The target is an MPN domain-containing protein.

Target sequence: MTEYNNKTIFLPQQIYDKIREAAERELPDEACGYLAGQDDTITDIIPMTNCDHSPEHFSFDPHEQFAAARAARKNGQELIAVYHSHPASPAKMSDEDIKLAADKNIIYIIYSVSENRLGAFKIGDQSVIMEINIIIR

Starting nanobody, numbered sequentially: QVQLVETGGGLVQAGGSLRLSCATSGFTFGQNIMGWYRQAPGKERELVASIFNDGEIEYADSVKGRFTISRDNAKNTISLEMNSLKPDDTAVYYCNIEILMFSVRENWGQGTQVTVSS

Predicted starting complex, target first:
């Protein structure tokens, strides 16, 4: 069950463009990474290696993941979102995405190559999926 | 909720040795990294050594060859052997665990004082 949340996240156009470029470059595999910033505003992108090398799922190298967290903290930022691309499916959390999305403390941003669309989601209490408003500027 | 308790700090003469230990409780789950950080008066907290649960280790340049981190996954403990101690090693030493979910959560101990006199 998907619920709506009134929270809004701001994504700069240049970072959205970088997500799209990465998604195209990594085809047929999913692109993935972190988006860093402060509060509701994303200011940086940290591309990550998709260790699954798969068009349908992704995972992070734990060493890359730790390095990303350290880099964000050093710059006075936090990891606001994890992004990944769907080469051929909608900008929605798939059943597989939901199984893997145990973390309630991060926003999931999905870019669909086939739809040229972006969606943002968060895991709420009792694993309810909440759609997050995202504004590209 | 993870709790971290440091032991083994104290006063030691330059050139001496200390062994720090860190016990965890409430610890559960998969990929994580444990480590030691230190903070001297007026300075920012800095990484000293870290160790992944797969055994891979990183050291700060200032302690390489002198300090050794080790980890016992069965006992949920890490240790730091500190040899050839210098006055510049004087700091509060903190145990840390980073739990590698997507959000990368940190948990910190309360710290143990290490004082190295000349």
């Amino acid at each position: 069950m998907t619920e709506y949340n009134n929270k809004t996240i701001f994504l700069p156009q240049q970072i959205y463009d970088k997500i799209r470029e990465a998604a195209e470059r990594e085809l047929p595999d999913e692109a993935c990474g972190y988006l860093a910033g402060q509060d509701d505003t994303i200011t940086d992108i940290i591309p990550m290696t998709n260790c699954d090398h798969s068009p349908e799922h992704f995972s992070f190298d734990p060493h890359e993941q730790f390095a990303a967290a350290r880099a964000a903290r050093k710059n006075g930022q936090e990891l606001i979102a994890v992004y990944h691309s769907h080469p051929a499916s909608p900008a929605k959390m798939s059943d597989e995405d939901i199984k893997l999305a145990a973390d309630k403390n991060i926003i999931y941003i999905i870019y669909s190559v086939s739809e040229n669309r972006l969606g943002a989601f968060k895991i709420g209490d009792q694993s309810v999926i909440m759609e997050i408003n995202i504004i590209i500027r | 909720q993870v709790q971290l308790v440091e032991t083994g700090g104290g006063l030691v003469q330059a050139g001496g040795s200390l062994r720090l230990s860190c016990a965890t409780s409430g610890f559960t789950f998969g990929q994580n990294i444990m480590g030691w950080y230190r903070q001297a008066p007026g300075k920012e907290r800095e990484l000293v050594a870290s160790i992944f649960n797969d055994g891979e280790i990183e050291y700060a340049d200032s302690v390489k060859g002198r300090f050794t981190i080790s980890r016992d996954n069965a006992k949920n403990t890490i240790s730091l052997e500190m040899n050839s101690l210098k006055p510049d090693d004087t700091a509060v030493y903190y145990c840390n665990i980073e739990i590698l979910m997507f959000s990368v959560r940190e948990n910190w101990g309360q710290g143990t004082q290490v004082t190295v006199s000349s």

Every structure here is computed, and every binding outcome is inferred from those models rather than measured.

## Trial 1: Positions 52, 58 and 103

Taken together, F52->L, E58->L and S103->G are predicted to disfavor binding strongly. In the starting binder's CDR2, F52 rests against target P62, H63 and F66, while E58 pairs with target R70. In CDR3, S103 hydrogen-bonds to target D103. The variant cannot be placed reliably on the target, and no single swap can be blamed. The starting design remains the running best.

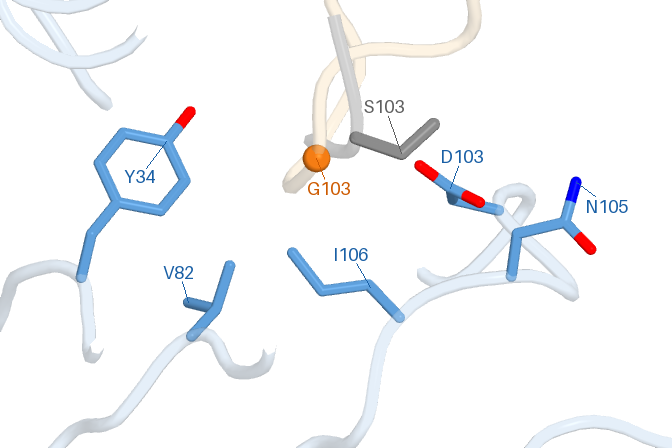
S103->G, with the old side chain gray, the new residue orange, and target residues including D103, N105 and I106 blue. Only one of the repeated predictions is pictured each time, with dashes for its possible hydrogen bonds; only those that persist from model to model count as bonds in the text.

## Trial 2: Position 102

Predicted binding with F102->H worsens sharply. The CDR3 phenylalanine nestles among target F58, F60, V82, I106 and Y108. Histidine gains a hydrogen bond to target Y108 but loses F58, F60, I106 and a backbone bond to D103. In this design, the smaller, more polar ring seems to fill the hydrophobic pocket poorly.

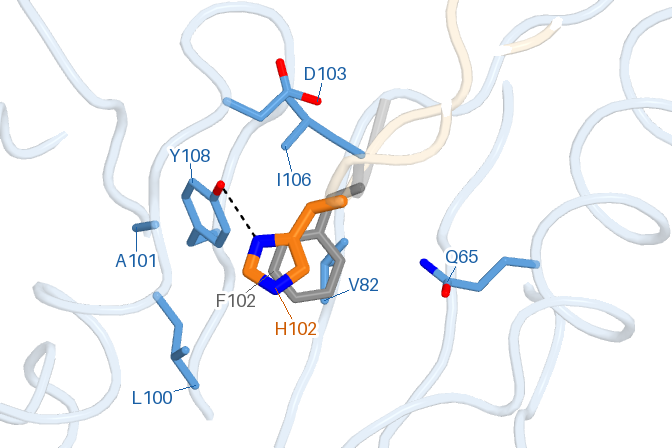
F102->H near target V82, I106 and Y108.

## Trial 3: Positions 56, 102 and 106

Summary for E56->R, F102->H and E106->R: a predicted improvement. In CDR2, position 56 trades a hydrogen bond to target H63 for glancing contact. In CDR3, position 106 trades a salt bridge with target R73 for a like charge beside it. Neither change looks helpful, yet binder H102 now reaches target F58, F60 and A101 and keeps the backbone bond to D103. The accompanying swaps may let the loop seat differently. All three enter the running best.

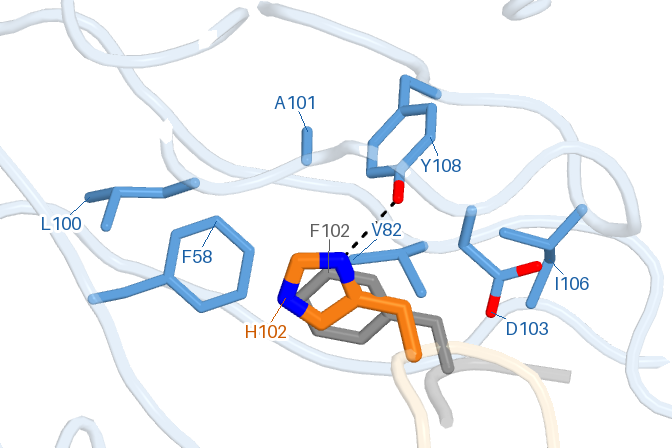
F102->H near target F58, A101, D103 and Y108.

## Trial 4: Position 103

Here S103->N is examined. Predicted binding is greatly diminished by it. Asparagine keeps the backbone hydrogen bond to target D103, but loses serine's side-chain bond to that residue and its contact with target N105. A short hydroxyl probably meets this target loop at a distance the longer amide cannot match.

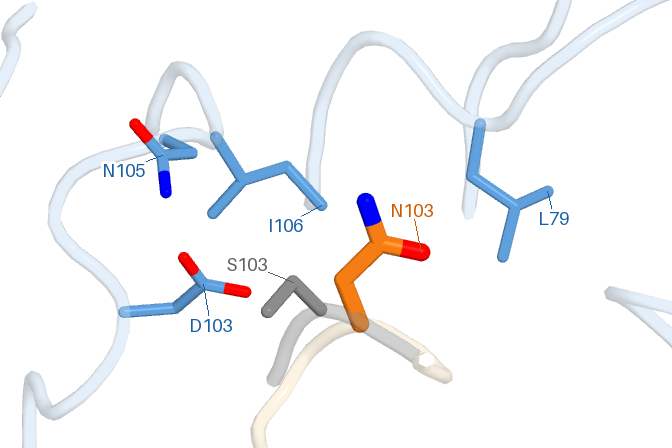
S103->N beside target D103, N105 and I106.

## Trial 5: Position 31

The Q31->Y variant is expected to keep roughly the affinity of the running best. Either CDR1 side chain lies against target P62, and the aromatic ring finds no new partner, which suggests a tolerant position. Binder Q31 stays.

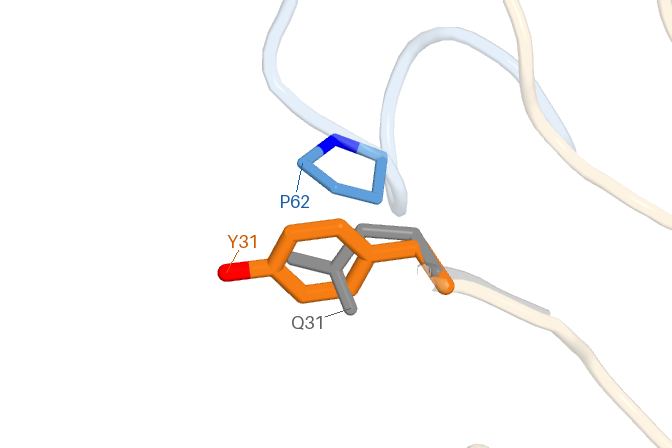
Q31->Y beside target P62.

## Trial 6: Positions 33, 103 and 106

Taken together, I33->L, S103->P and R106->K are predicted to disfavor binding strongly. The replaced residues touch target F66, D103 and R73, respectively, and the variant has no dependable bound model. Proline lacks serine's hydroxyl and backbone NH, so it could disrupt bonding to target D103, but its effect cannot be separated from the other swaps.

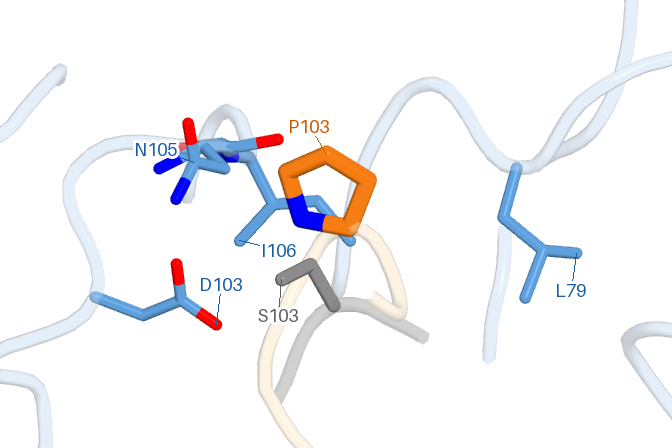
S103->P, overlaid on the earlier design's pose, near target D103, N105 and I106.

## Trial 7: Position 106

Predicted binding with R106->E worsens. The reversal restores the salt bridge to target R73, but binder H102 loses contact with target A101, and binder V104 with target Q65. Arginine therefore stays, perhaps because the seating of CDR3 matters more than this charge pair.

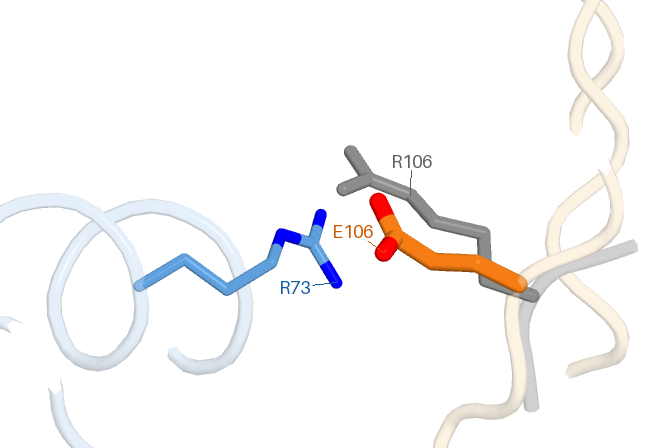
R106->E beside target R73.

## Trial 8: Position 52

Summary for F52->Y: a large predicted setback. Tyrosine hydrogen-bonds to target H63 and still touches F66, but leaves P62. Farther away, binder V104 gains contacts with target F66 and R73, while binder H102 loses target F58. Accommodating the hydroxyl may shift the binder at a cost the new bonds do not repay.

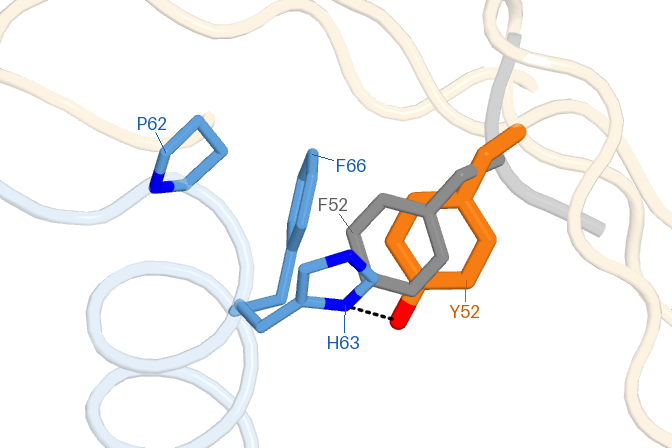
F52->Y beside target P62, H63 and F66.

## Trial 9: Position 50

Here S50->P is examined. Predicted binding is enhanced by it. The CDR2 serine only grazes target F66, whereas proline sits against it. A nonpolar ring plausibly suits this aromatic residue on the target's helix better than a hydroxyl does. The gain comes even though binder E58 loses its salt bridge to target R70, and P50 joins the running best.

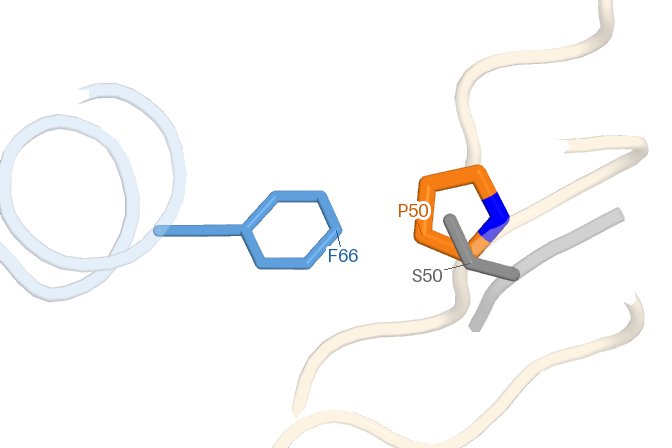
S50->P beside target F66.

## Trial 10: Position 33

The I33->V variant is expected to gain affinity for the target. Both CDR1 side chains lean on target F66, so the contacts do not explain the difference. Valine keeps the branched, hydrophobic shape with one carbon fewer and may fit more easily. V33 is carried forward.

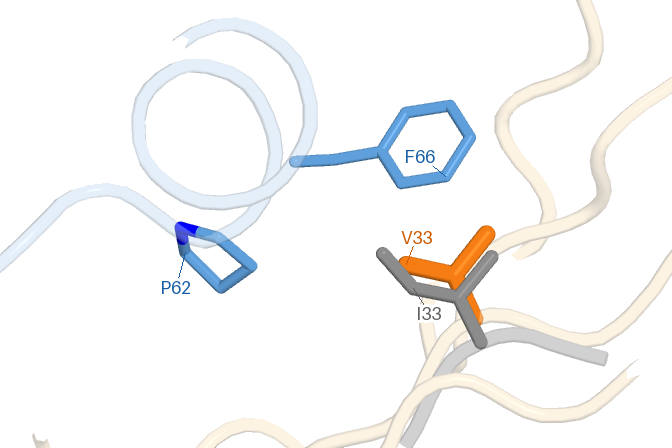
I33->V near target P62 and F66.

## Trial 11: Position 104

Taken on its own, V104->F is predicted to disfavor binding strongly. The CDR3 valine touches target A69, and phenylalanine extends to Q65 and F66 as well. Binder H102 gains target F60, but binder L100 loses target Q65. Despite its wider reach, the bulky ring may crowd the space between CDR3 and the target's helix.

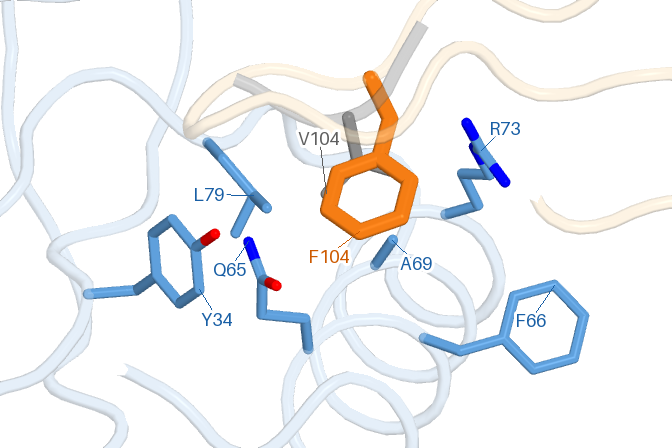
V104->F near target Q65, F66 and A69.

## Trial 12: Positions 101, 102 and 106

Predicted binding with M101->G, H102->F and R106->E worsens. Glycine keeps the CDR3 backbone bond to target Q65 but gives up methionine's contacts with target A102 and D103. Phenylalanine refills the hydrophobic pocket, and glutamate pairs again with target R73. R106->E was already unfavorable alone, so the loss cannot simply be assigned to removing methionine.

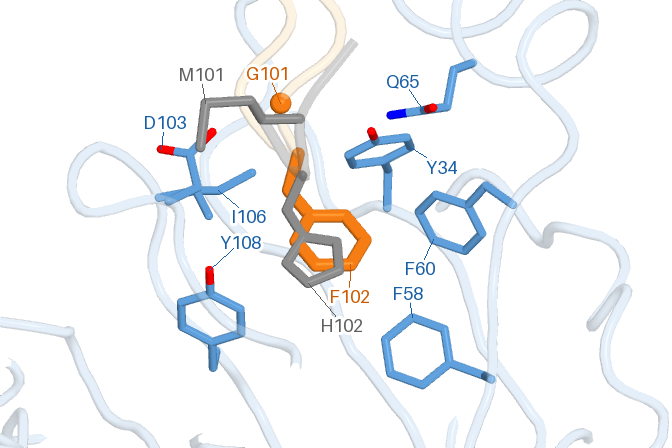
H102->F and M101->G near target F58, Q65, D103 and Y108.

## Trial 13: Position 106

Summary for R106->Y: a large predicted setback. Tyrosine stays against target R73 and removes the like charge, so the contacts do not account for the result. As with glutamate, relieving an apparent repulsion brings no predicted benefit.

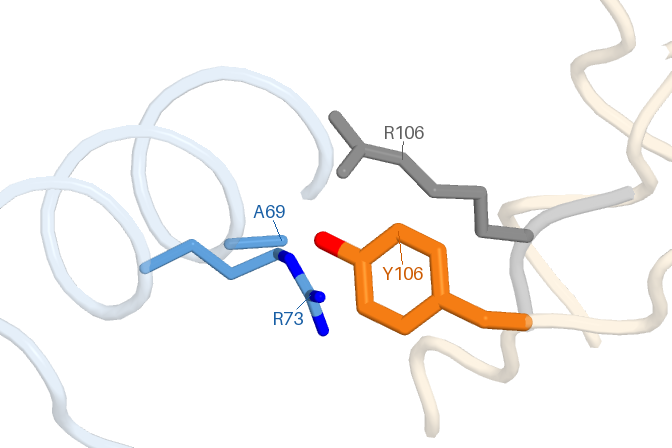
R106->Y near target A69 and R73.

## Trial 14: Position 102

Here H102->F is examined. Predicted binding is diminished by it. Phenylalanine regains target F60, V82 and I106 but cannot hydrogen-bond to Y108, and binder S103 loses its contact with target I106. The preference is the reverse of that in trial 2, which suggests that histidine's polar contact pays off only with suitable residues elsewhere in the binder. H102 stays.

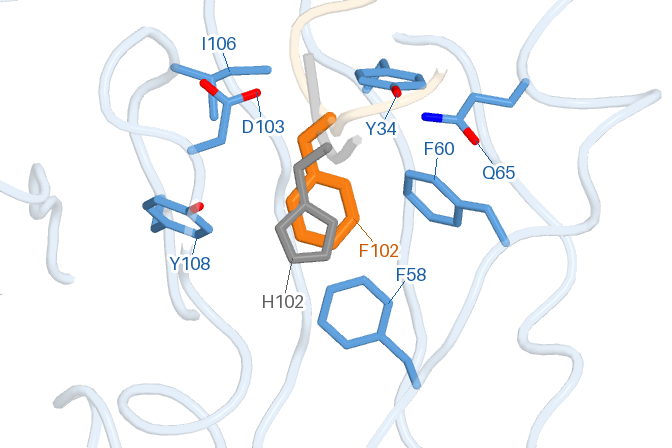
H102->F among target F58, F60, I106 and Y108.

## Trial 15: Position 98

The E98->Q variant is expected to lose much of its affinity for the target. The CDR3 glutamate lies against target F66 and forms a salt bridge with R73. With glutamine, no convincing bound arrangement emerges. The two side chains are nearly the same size, so the missing charge is the likely cause.

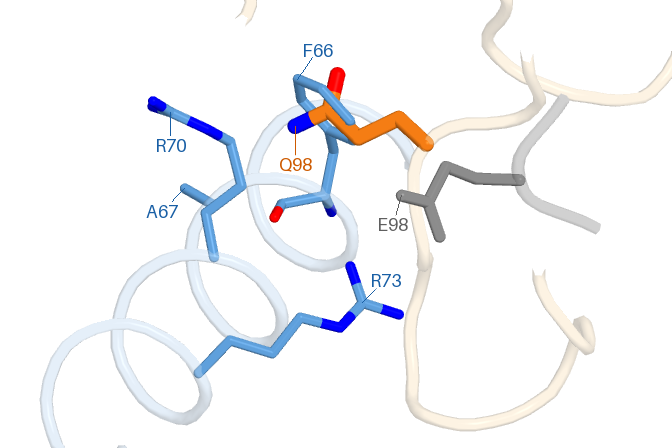
E98->Q, overlaid on the earlier design's pose, near target F66, R70 and R73.

The best design overall comes from trial 10. It carries I33->V, S50->P, E56->R, F102->H and E106->R, and is predicted to bind far better than the starting nanobody.

Final sequence: QVQLVETGGGLVQAGGSLRLSCATSGFTFGQNVMGWYRQAPGKERELVAPIFNDGRIEYADSVKGRFTISRDNAKNTISLEMNSLKPDDTAVYYCNIEILMHSVRRNWGQGTQVTVSS

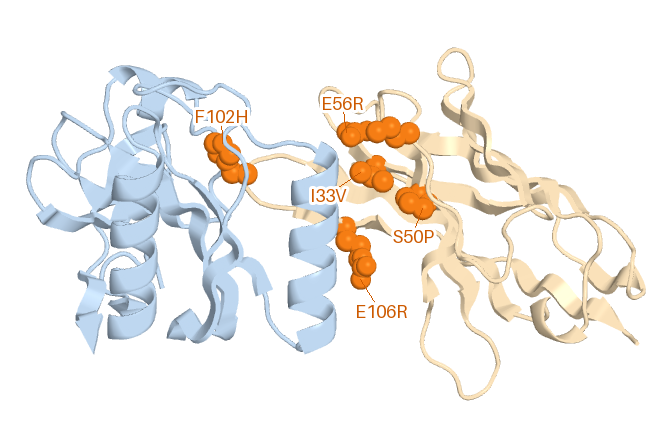
The final complex, with the target pale blue, the binder pale orange, and side chains that differ from the start as orange spheres.

Along the target's helix, the predictions favor compact nonpolar residues around F66: valine at binder position 33 and proline at 50, with phenylalanine at 52 and valine at 104. They also favor a negative charge at binder position 98, facing target R73, whereas the salt bridge to target R70 appears dispensable. Binder position 31 accepts either glutamine or tyrosine.

At the neighboring pocket, the favored CDR3 makes backbone hydrogen bonds to target Y34, Q65 and D103, with binder S103 adding its hydroxyl. Histidine is preferred at binder position 102 in a design that also carries R56 and R106, though not on its own. Arginine outperforms glutamate and tyrosine at 106 despite the nearby positive charge, while the contribution of R56 is never isolated.

The predictions argue against an aromatic ring at binder position 104, a hydroxyl on the ring at 52, a neutral amide at 98, and replacing the serine at 103. On this target, they appear to reward the fit of the whole binder more than any added contact.